# Side-chain changes in a minibinder for a TetR-family regulator

The site on this target, a putative TetR-family transcriptional regulator from Carnobacteriaceae, mixes aliphatic and aromatic side chains with polar ones across helices and a loop. A binder must cover the nonpolar surface without stranding polar groups away from water. All structures and binding effects described here were computed, not measured.

Target sequence: MARKKTILKSQILETAYQVVKTEGFEGFTARNIAKKMDCSTQPIYLEFKNMDDLKQELVVKIKNYIDETIYTKERTEDPLLNMCLNYVYFAKEEPVFFKALFFESQLDTDQMHDISLDKMIEVFKQNEGTKDLSKAEKMKLFKNIWITVHGTAVLIAQGFLKFHEKDVTDYINQVLVQHVPNYTA

Starting 69-residue binder: DDDFSYKEELVYFVYNVVQIYLSGKFKDFVKEILRALLDKNGDFLEKIFSSSKDYKELFKEFKEIVKKD

Structure prediction before any mutation:
Amino acid sequence: MARKKTILKSQILETAYQVVKTEGFEGFTARNIAKKMDCSTQPIYLEFKNMDDLKQELVVKIKNYIDETIYTKERTEDPLLNMCLNYVYFAKEEPVFFKALFFESQLDTDQMHDISLDKMIEVFKQNEGTKDLSKAEKMKLFKNIWITVHGTAVLIAQGFLKFHEKDVTDYINQVLVQHVPNYTA
Amino acid sequence: DDDFSYKEELVYFVYNVVQIYLSGKFKDFVKEILRALLDKNGDFLEKIFSSSKDYKELFKEFKEIVKKD
Repeated sequence: MARKKTILKSQILETAYQVVKTEGFEGFTARNIAKKMDCSTQPIYLEFKNMDDLKQELVVKIKNYIDETIYTKERTEDPLLNMCLNYVYFAKEEPVFFKALFFESQLDTDQMHDISLDKMIEVFKQNEGTKDLSKAEKMKLFKNIWITVHGTAVLIAQGFLKFHEKDVTDYINQVLVQHVPNYTA
Repeated sequence: DDDFSYKEELVYFVYNVVQIYLSGKFKDFVKEILRALLDKNGDFLEKIFSSSKDYKELFKEFKEIVKKD
């Protein structure tokens, strides 16, 4: 325990969050977080039972970030196009964080897929070409869109594919035209 | 099981991208996607796509697209 420093639970959580954003889950250790805070590991374990306990609270911050960055941010008037573009832009702009969340399997990968599925299903319910599809048809549509968008995003995050904004937008529009009934770009 | 799932997802990714290429309008960027995938993962892709006749035919088309110009 630092004798003159008051270490708040919220400061520990924020530091852990920034470590994951910039170093991935490889950096998510009590020692590294304490080093960033210029303290021993004791304040961390006073506030959290273990690193899994800290990770569970961190998941809440991550889910809020994902909601704001991927599911809420408006780039166009088309919500379906927005979700796809936001995903690809996230991979380009924060490749370390993207890989930590969606590629490295340090969080429950099924939880991340379920959140994305739920959000896209809500968009399908509001779209004329998709609203009347059955639940099974909507799930298949989501999987086809996501596989293609995710595969492209991974190539961008790994630095294997140059990100040209118009080319990516045109490509994503074509993905949607091919899979979404009656979709017009 | 997880390896099997990732294999199928990769094949569906390649299939979808090849279909976009064949649809015609954005060939340069779509070709860059396929080239990047092949250049970085060629041996792994050969292993995956050798597992059935349909996968081999898709991979042949994939390689032909990348080789053109």

Each step made a mutation in the incumbent, the best binder so far, and was judged against it.

## 1. V30→W

Introduced into the binder, V30→W gave a severely compromised predicted affinity. V30, in helix 2, had rested against target Y171, and the variant could not be placed reliably. The indole was probably too bulky for the space.

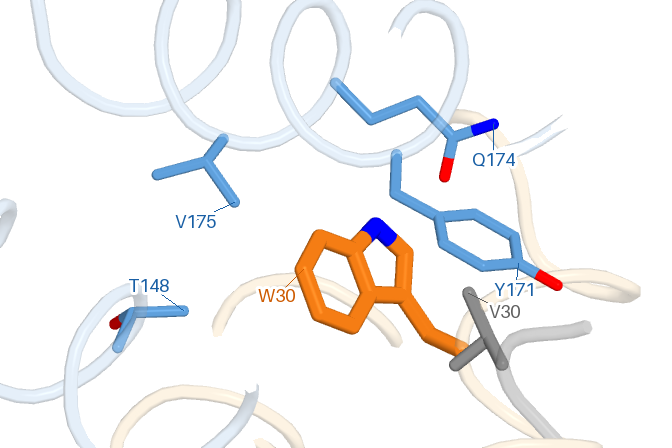
V30→W near target T148, Y171, Q174 and V175, with the old side chain gray, the new one orange and target residues blue. The close-ups each come from a single predicted structure, whose polar contacts are dashed; the text goes by what most predictions agree on, which may be fewer bonds.

## 2. F13→N

Once F13→N was in the sequence, modelled affinity was far lower. From helix 1, F13 had covered target I147, T148, G151, T152 and L155. The variant's pose was uncertain, but a small amide presumably could not replace a broad ring over the surface that glycine leaves open.

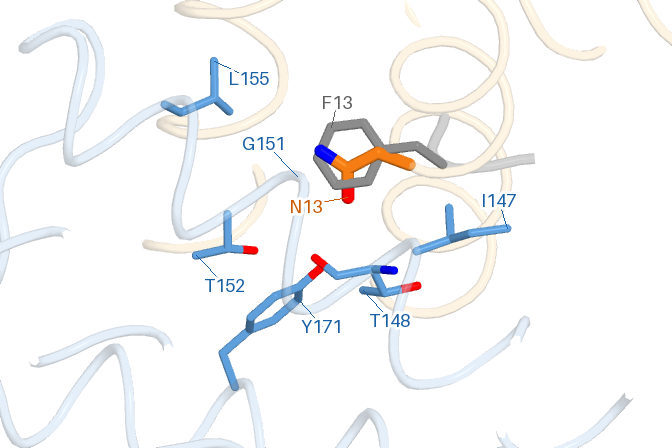
F13→N with target I147, T148, G151, T152 and L155.

## 3. N16→H

N16→H was predicted to be an affinity-reducing change. N16, in helix 1, had touched and hydrogen-bonded to target T148. No dependable complex emerged with histidine, whose larger ring may not reproduce the amide's bonding geometry.

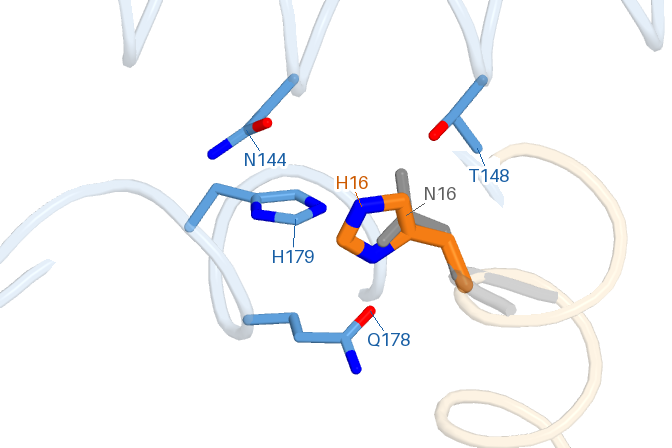
N16→H with target N144, T148, Q178 and H179.

## 4. I20→G

I20→G made the binder bind much worse in the prediction. I20 had lain against target Y171, Q174 and V175, and the variant's position was unresolved. Glycine likely forfeited that aliphatic packing and may also have loosened helix 1.

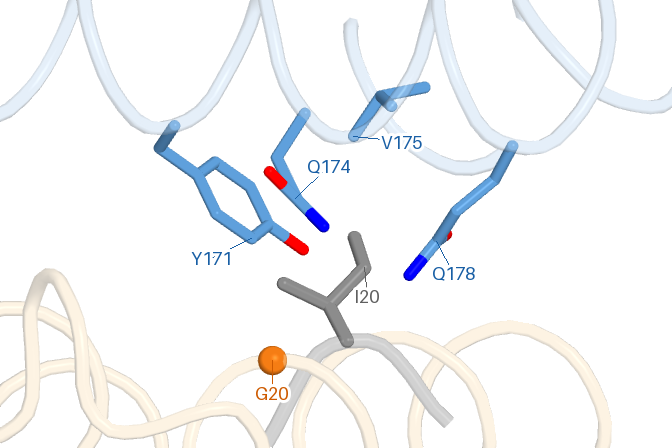
I20→G with target Y171, Q174, V175 and Q178.

## 5. F13→Q

With F13→Q, computed affinity was heavily compromised. No trustworthy pose replaced the phenyl ring's coverage of the target patch from I147 to L155. Glutamine reaches farther than asparagine, but apparently length could not substitute for a flat nonpolar face.

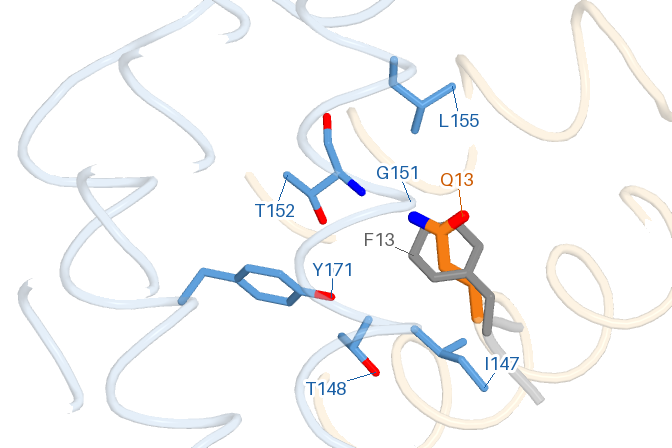
F13→Q with target I147, T148, G151, T152 and L155.

## 6. L37→R

Once L37→R was present, predicted affinity fell sharply. L37, in helix 2, had only grazed target L155, and the variant lacked a credible pose. So light a contact hardly explains the loss; a charge beside nonpolar surface, or disturbed packing within the binder, might.

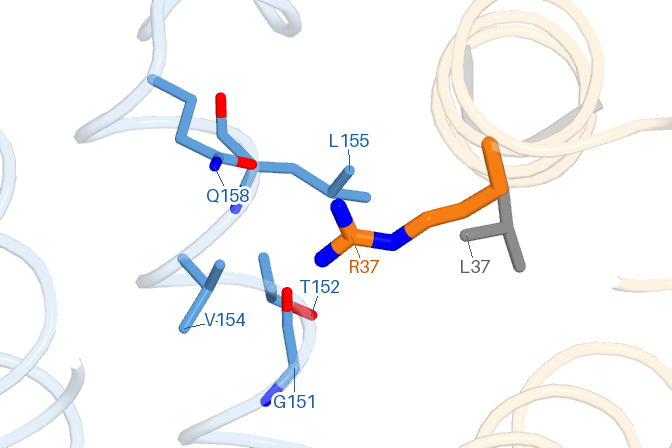
L37→R near target T152, V154, L155 and Q158, with the variant laid onto the earlier design's pose.

## 7. F29→V

The F29→V variant reduced modelled affinity. F29, in helix 2, had nestled among target L161, D167, V168 and Y171. The variant's binding mode was unclear, but valine was probably too short to span these residues.

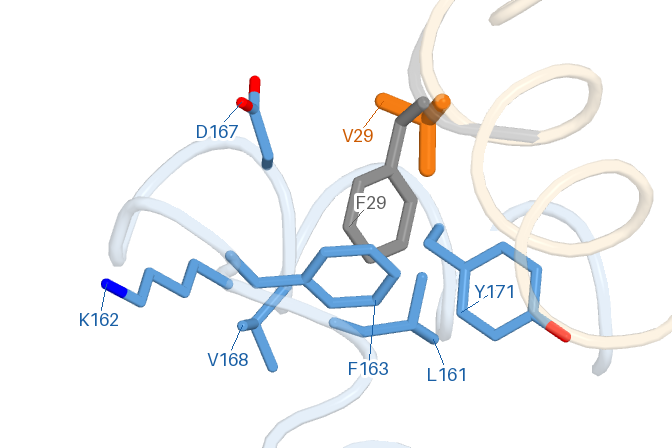
F29→V with target L161, D167, V168 and Y171.

## 8. D1→H

D1→H was predicted to make the binder bind better. Neither residue at this N-terminal loop position held a steady contact with the target, so contacts did not explain the gain. Removing a negative charge may have helped indirectly. H1 was carried forward.

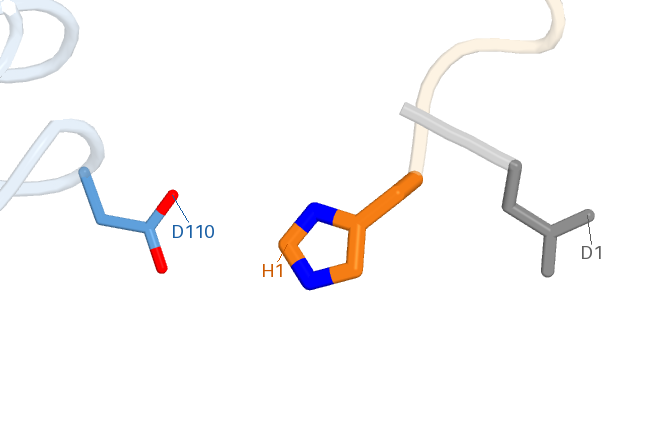
D1→H with target D110, with the old binder laid onto the new pose.

## 9. V30→L

Introducing V30→L compromised predicted affinity. Leucine still met target Y171, but binder F13 lost its contact with target I147. Together with the tryptophan result, this suggested that extra bulk here shifts the binder out of its fit.

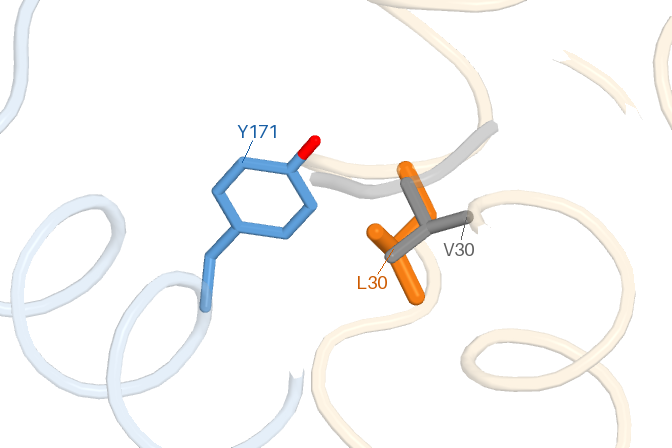
V30→L with target Y171.

## 10. F29→M

With F29→M in place, computed affinity was much lower. The ring had contacted target L161, D167, V168 and Y171, whereas the methionine variant had no well-defined placement. A flexible nonpolar chain seemed a poor substitute for a rigid aromatic group.

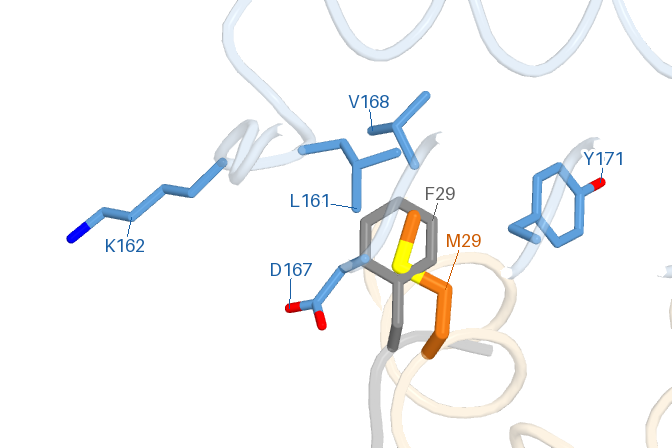
F29→M with target L161, D167, V168 and Y171.

## 11. F29→N

F29→N was a strongly affinity-reducing change in the prediction, and the complex could not be modelled with confidence. Asparagine offers little to target L161, V168 or Y171. All the replacements at this position pointed to a need for the ring's size and shape.

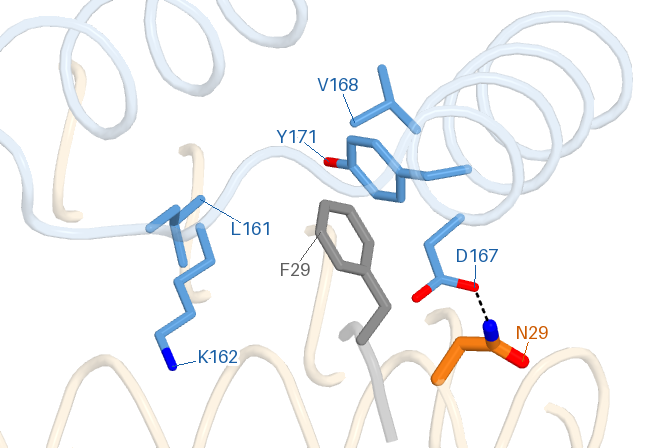
F29→N with target L161, D167, V168 and Y171.

## 12. F13→T

F13→T was computed to make binding far worse. In the incumbent, F13 lay over target I147, T148 and G151; with threonine, the pose was in doubt. Its short, branched side chain probably left that surface uncovered.

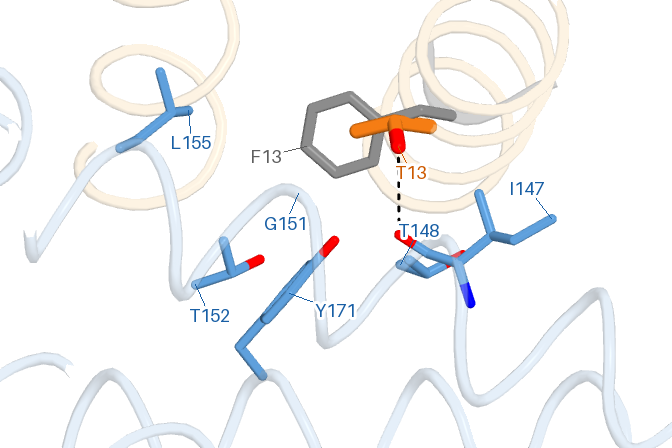
F13→T with target I147, T148 and G151.

## 13. I33→A

Placed in the binder, I33→A greatly compromised expected affinity. I33, a turn along helix 2 from F29, had bridged target L161 and Y171. The variant gave no reliable arrangement, and a lone methyl group would likely leave a gap between them.

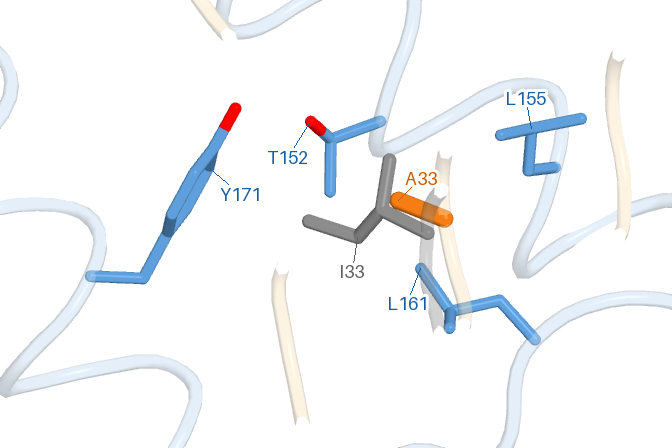
I33→A with target T152, L155, L161 and Y171.

## 14. F13→L

Once F13→L was made, predicted affinity was far lower. Leucine preserved nonpolar character, yet no convincing pose succeeded the ring's contacts with target I147, T148 and G151. Hydrophobicity alone therefore appeared insufficient at this position.

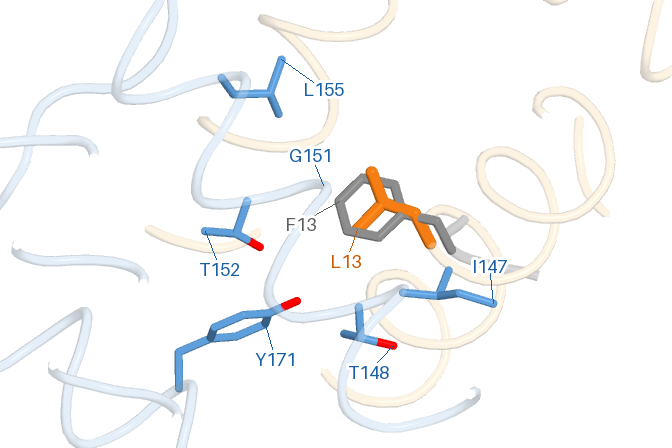
F13→L with target I147, T148 and G151.

## 15. K40→H

K40→H was modelled as a strongly affinity-enhancing change. Both side chains, on helix 2, leaned on F160 in the target's loop. Although the partner was unchanged, a compact, mostly neutral imidazole may suit that aromatic ring better than a flexible, charged lysine. H40 joined H1 in the incumbent.

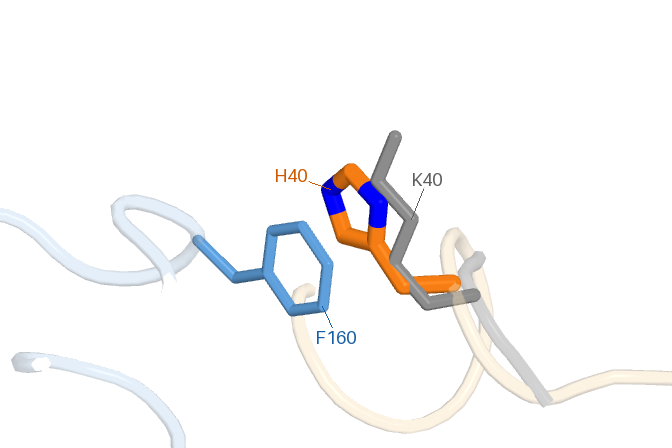
K40→H with target F160.

## 16. F26→A

F26→A made the binder bind better, as predicted by computation. F26, in the loop between helices 1 and 2, had touched target D170 and Q174; alanine met Y171 instead. Binder K25 gained contact with target Q174, and binder F29 with target T152. Removing a large ring from polar surroundings may have let its neighbors settle closer. A26 was retained.

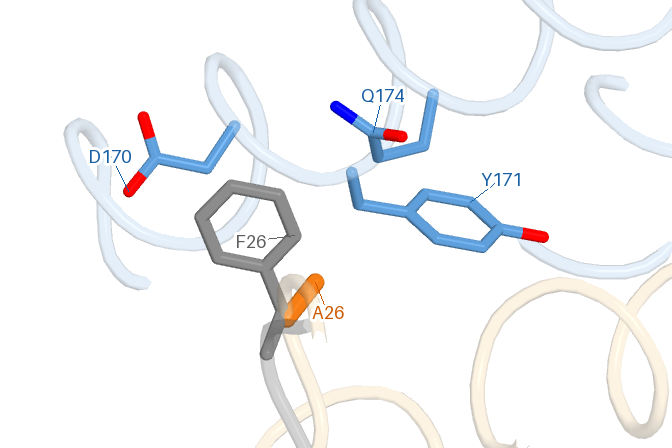
F26→A with target D170, Y171 and Q174.

## 17. K25→V

With K25→V introduced, predicted affinity was essentially conserved. Valine kept this loop position's contact with target Q174 and added D170, while binder S23 also reached Q174. However, binder N16 lost its packing and backbone hydrogen bond with target Q178. These changes may have offset each other, and the incumbent kept K25.

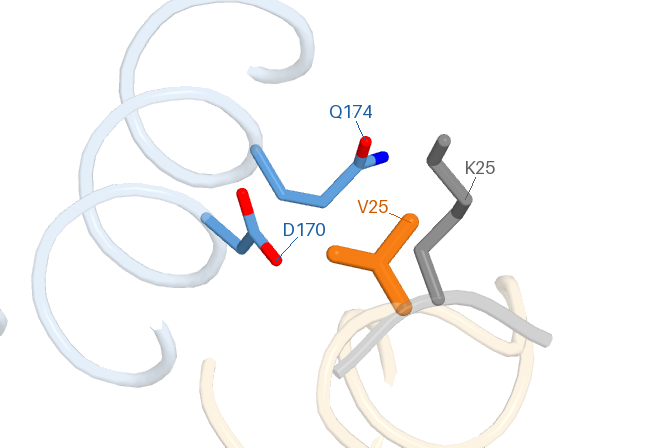
K25→V with target D170 and Q174.

## 18. I20→H

Once I20→H was in the sequence, modelled affinity was much lower. I20 had packed against target Y171, Q174, V175 and Q178. Histidine still touched Y171 and V175, and made a hydrogen bond to Y171 and a backbone hydrogen bond with Q174.

Elsewhere, binder Y12 gained a hydrogen bond to target N144, and binder F13 reached target I147 and L155. However, binder E9 lost its salt bridge with target K143, and binder N16 lost its hold on target Q178. The new bonds apparently did not repay the loss of aliphatic fit and the rearrangement along helix 1.

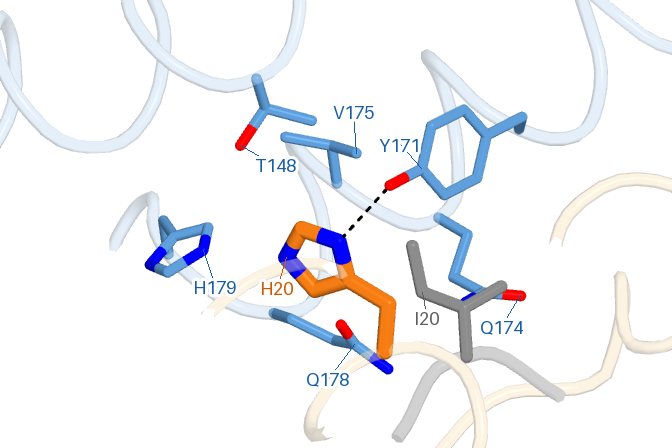
I20→H with target Y171, Q174, V175 and Q178.

## The resulting design

The best design overall carried D1→H/F26→A/K40→H. It was predicted to bind far better than the starting binder, and its interface was modelled with confidence.

Final sequence: HDDFSYKEELVYFVYNVVQIYLSGKAKDFVKEILRALLDHNGDFLEKIFSSSKDYKELFKEFKEIVKKD

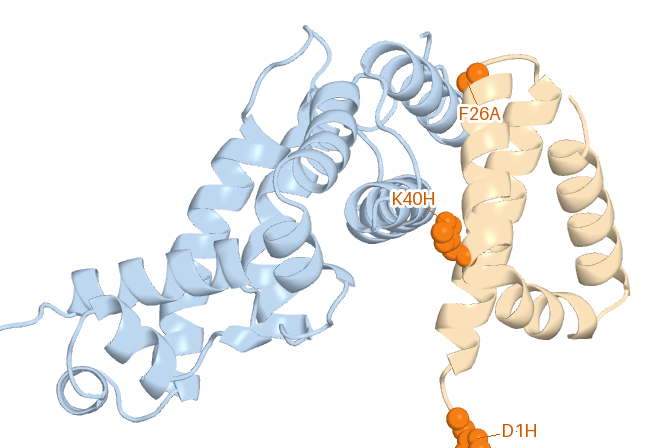
The final complex, with the target pale blue, the binder pale orange and the side chains that differ from the start as orange spheres.

## What the predictions favored at this site

The predictions favored a closely fitted nonpolar core. On helix 1, this meant phenylalanine at binder position 13, over target T148 and G151, and isoleucine at 20, against target Y171, Q174, V175 and Q178. On helix 2, it meant phenylalanine at 29 and isoleucine at 33, both contacting target T152, L161 and Y171, with a compact valine at 30 and leucine at 37 beside target L155.

Polar contacts flanked this core. Binder N16 hydrogen-bonded to target T148 and was preferred to histidine. Binder E9 paired with target K143, although that position was never varied. At the margins, the predictions favored histidine at 40 against target F160, a small residue at 26 and, for unclear reasons, histidine over aspartate at 1. Position 25 accepted lysine or valine.

The changes to avoid, by these predictions, were replacing the ring at 13 or 29 even with an aliphatic chain, truncating 20 or 33, enlarging 30, and putting histidine at 20 or arginine at 37. Additional hydrogen bonds were not worth a disturbed fit.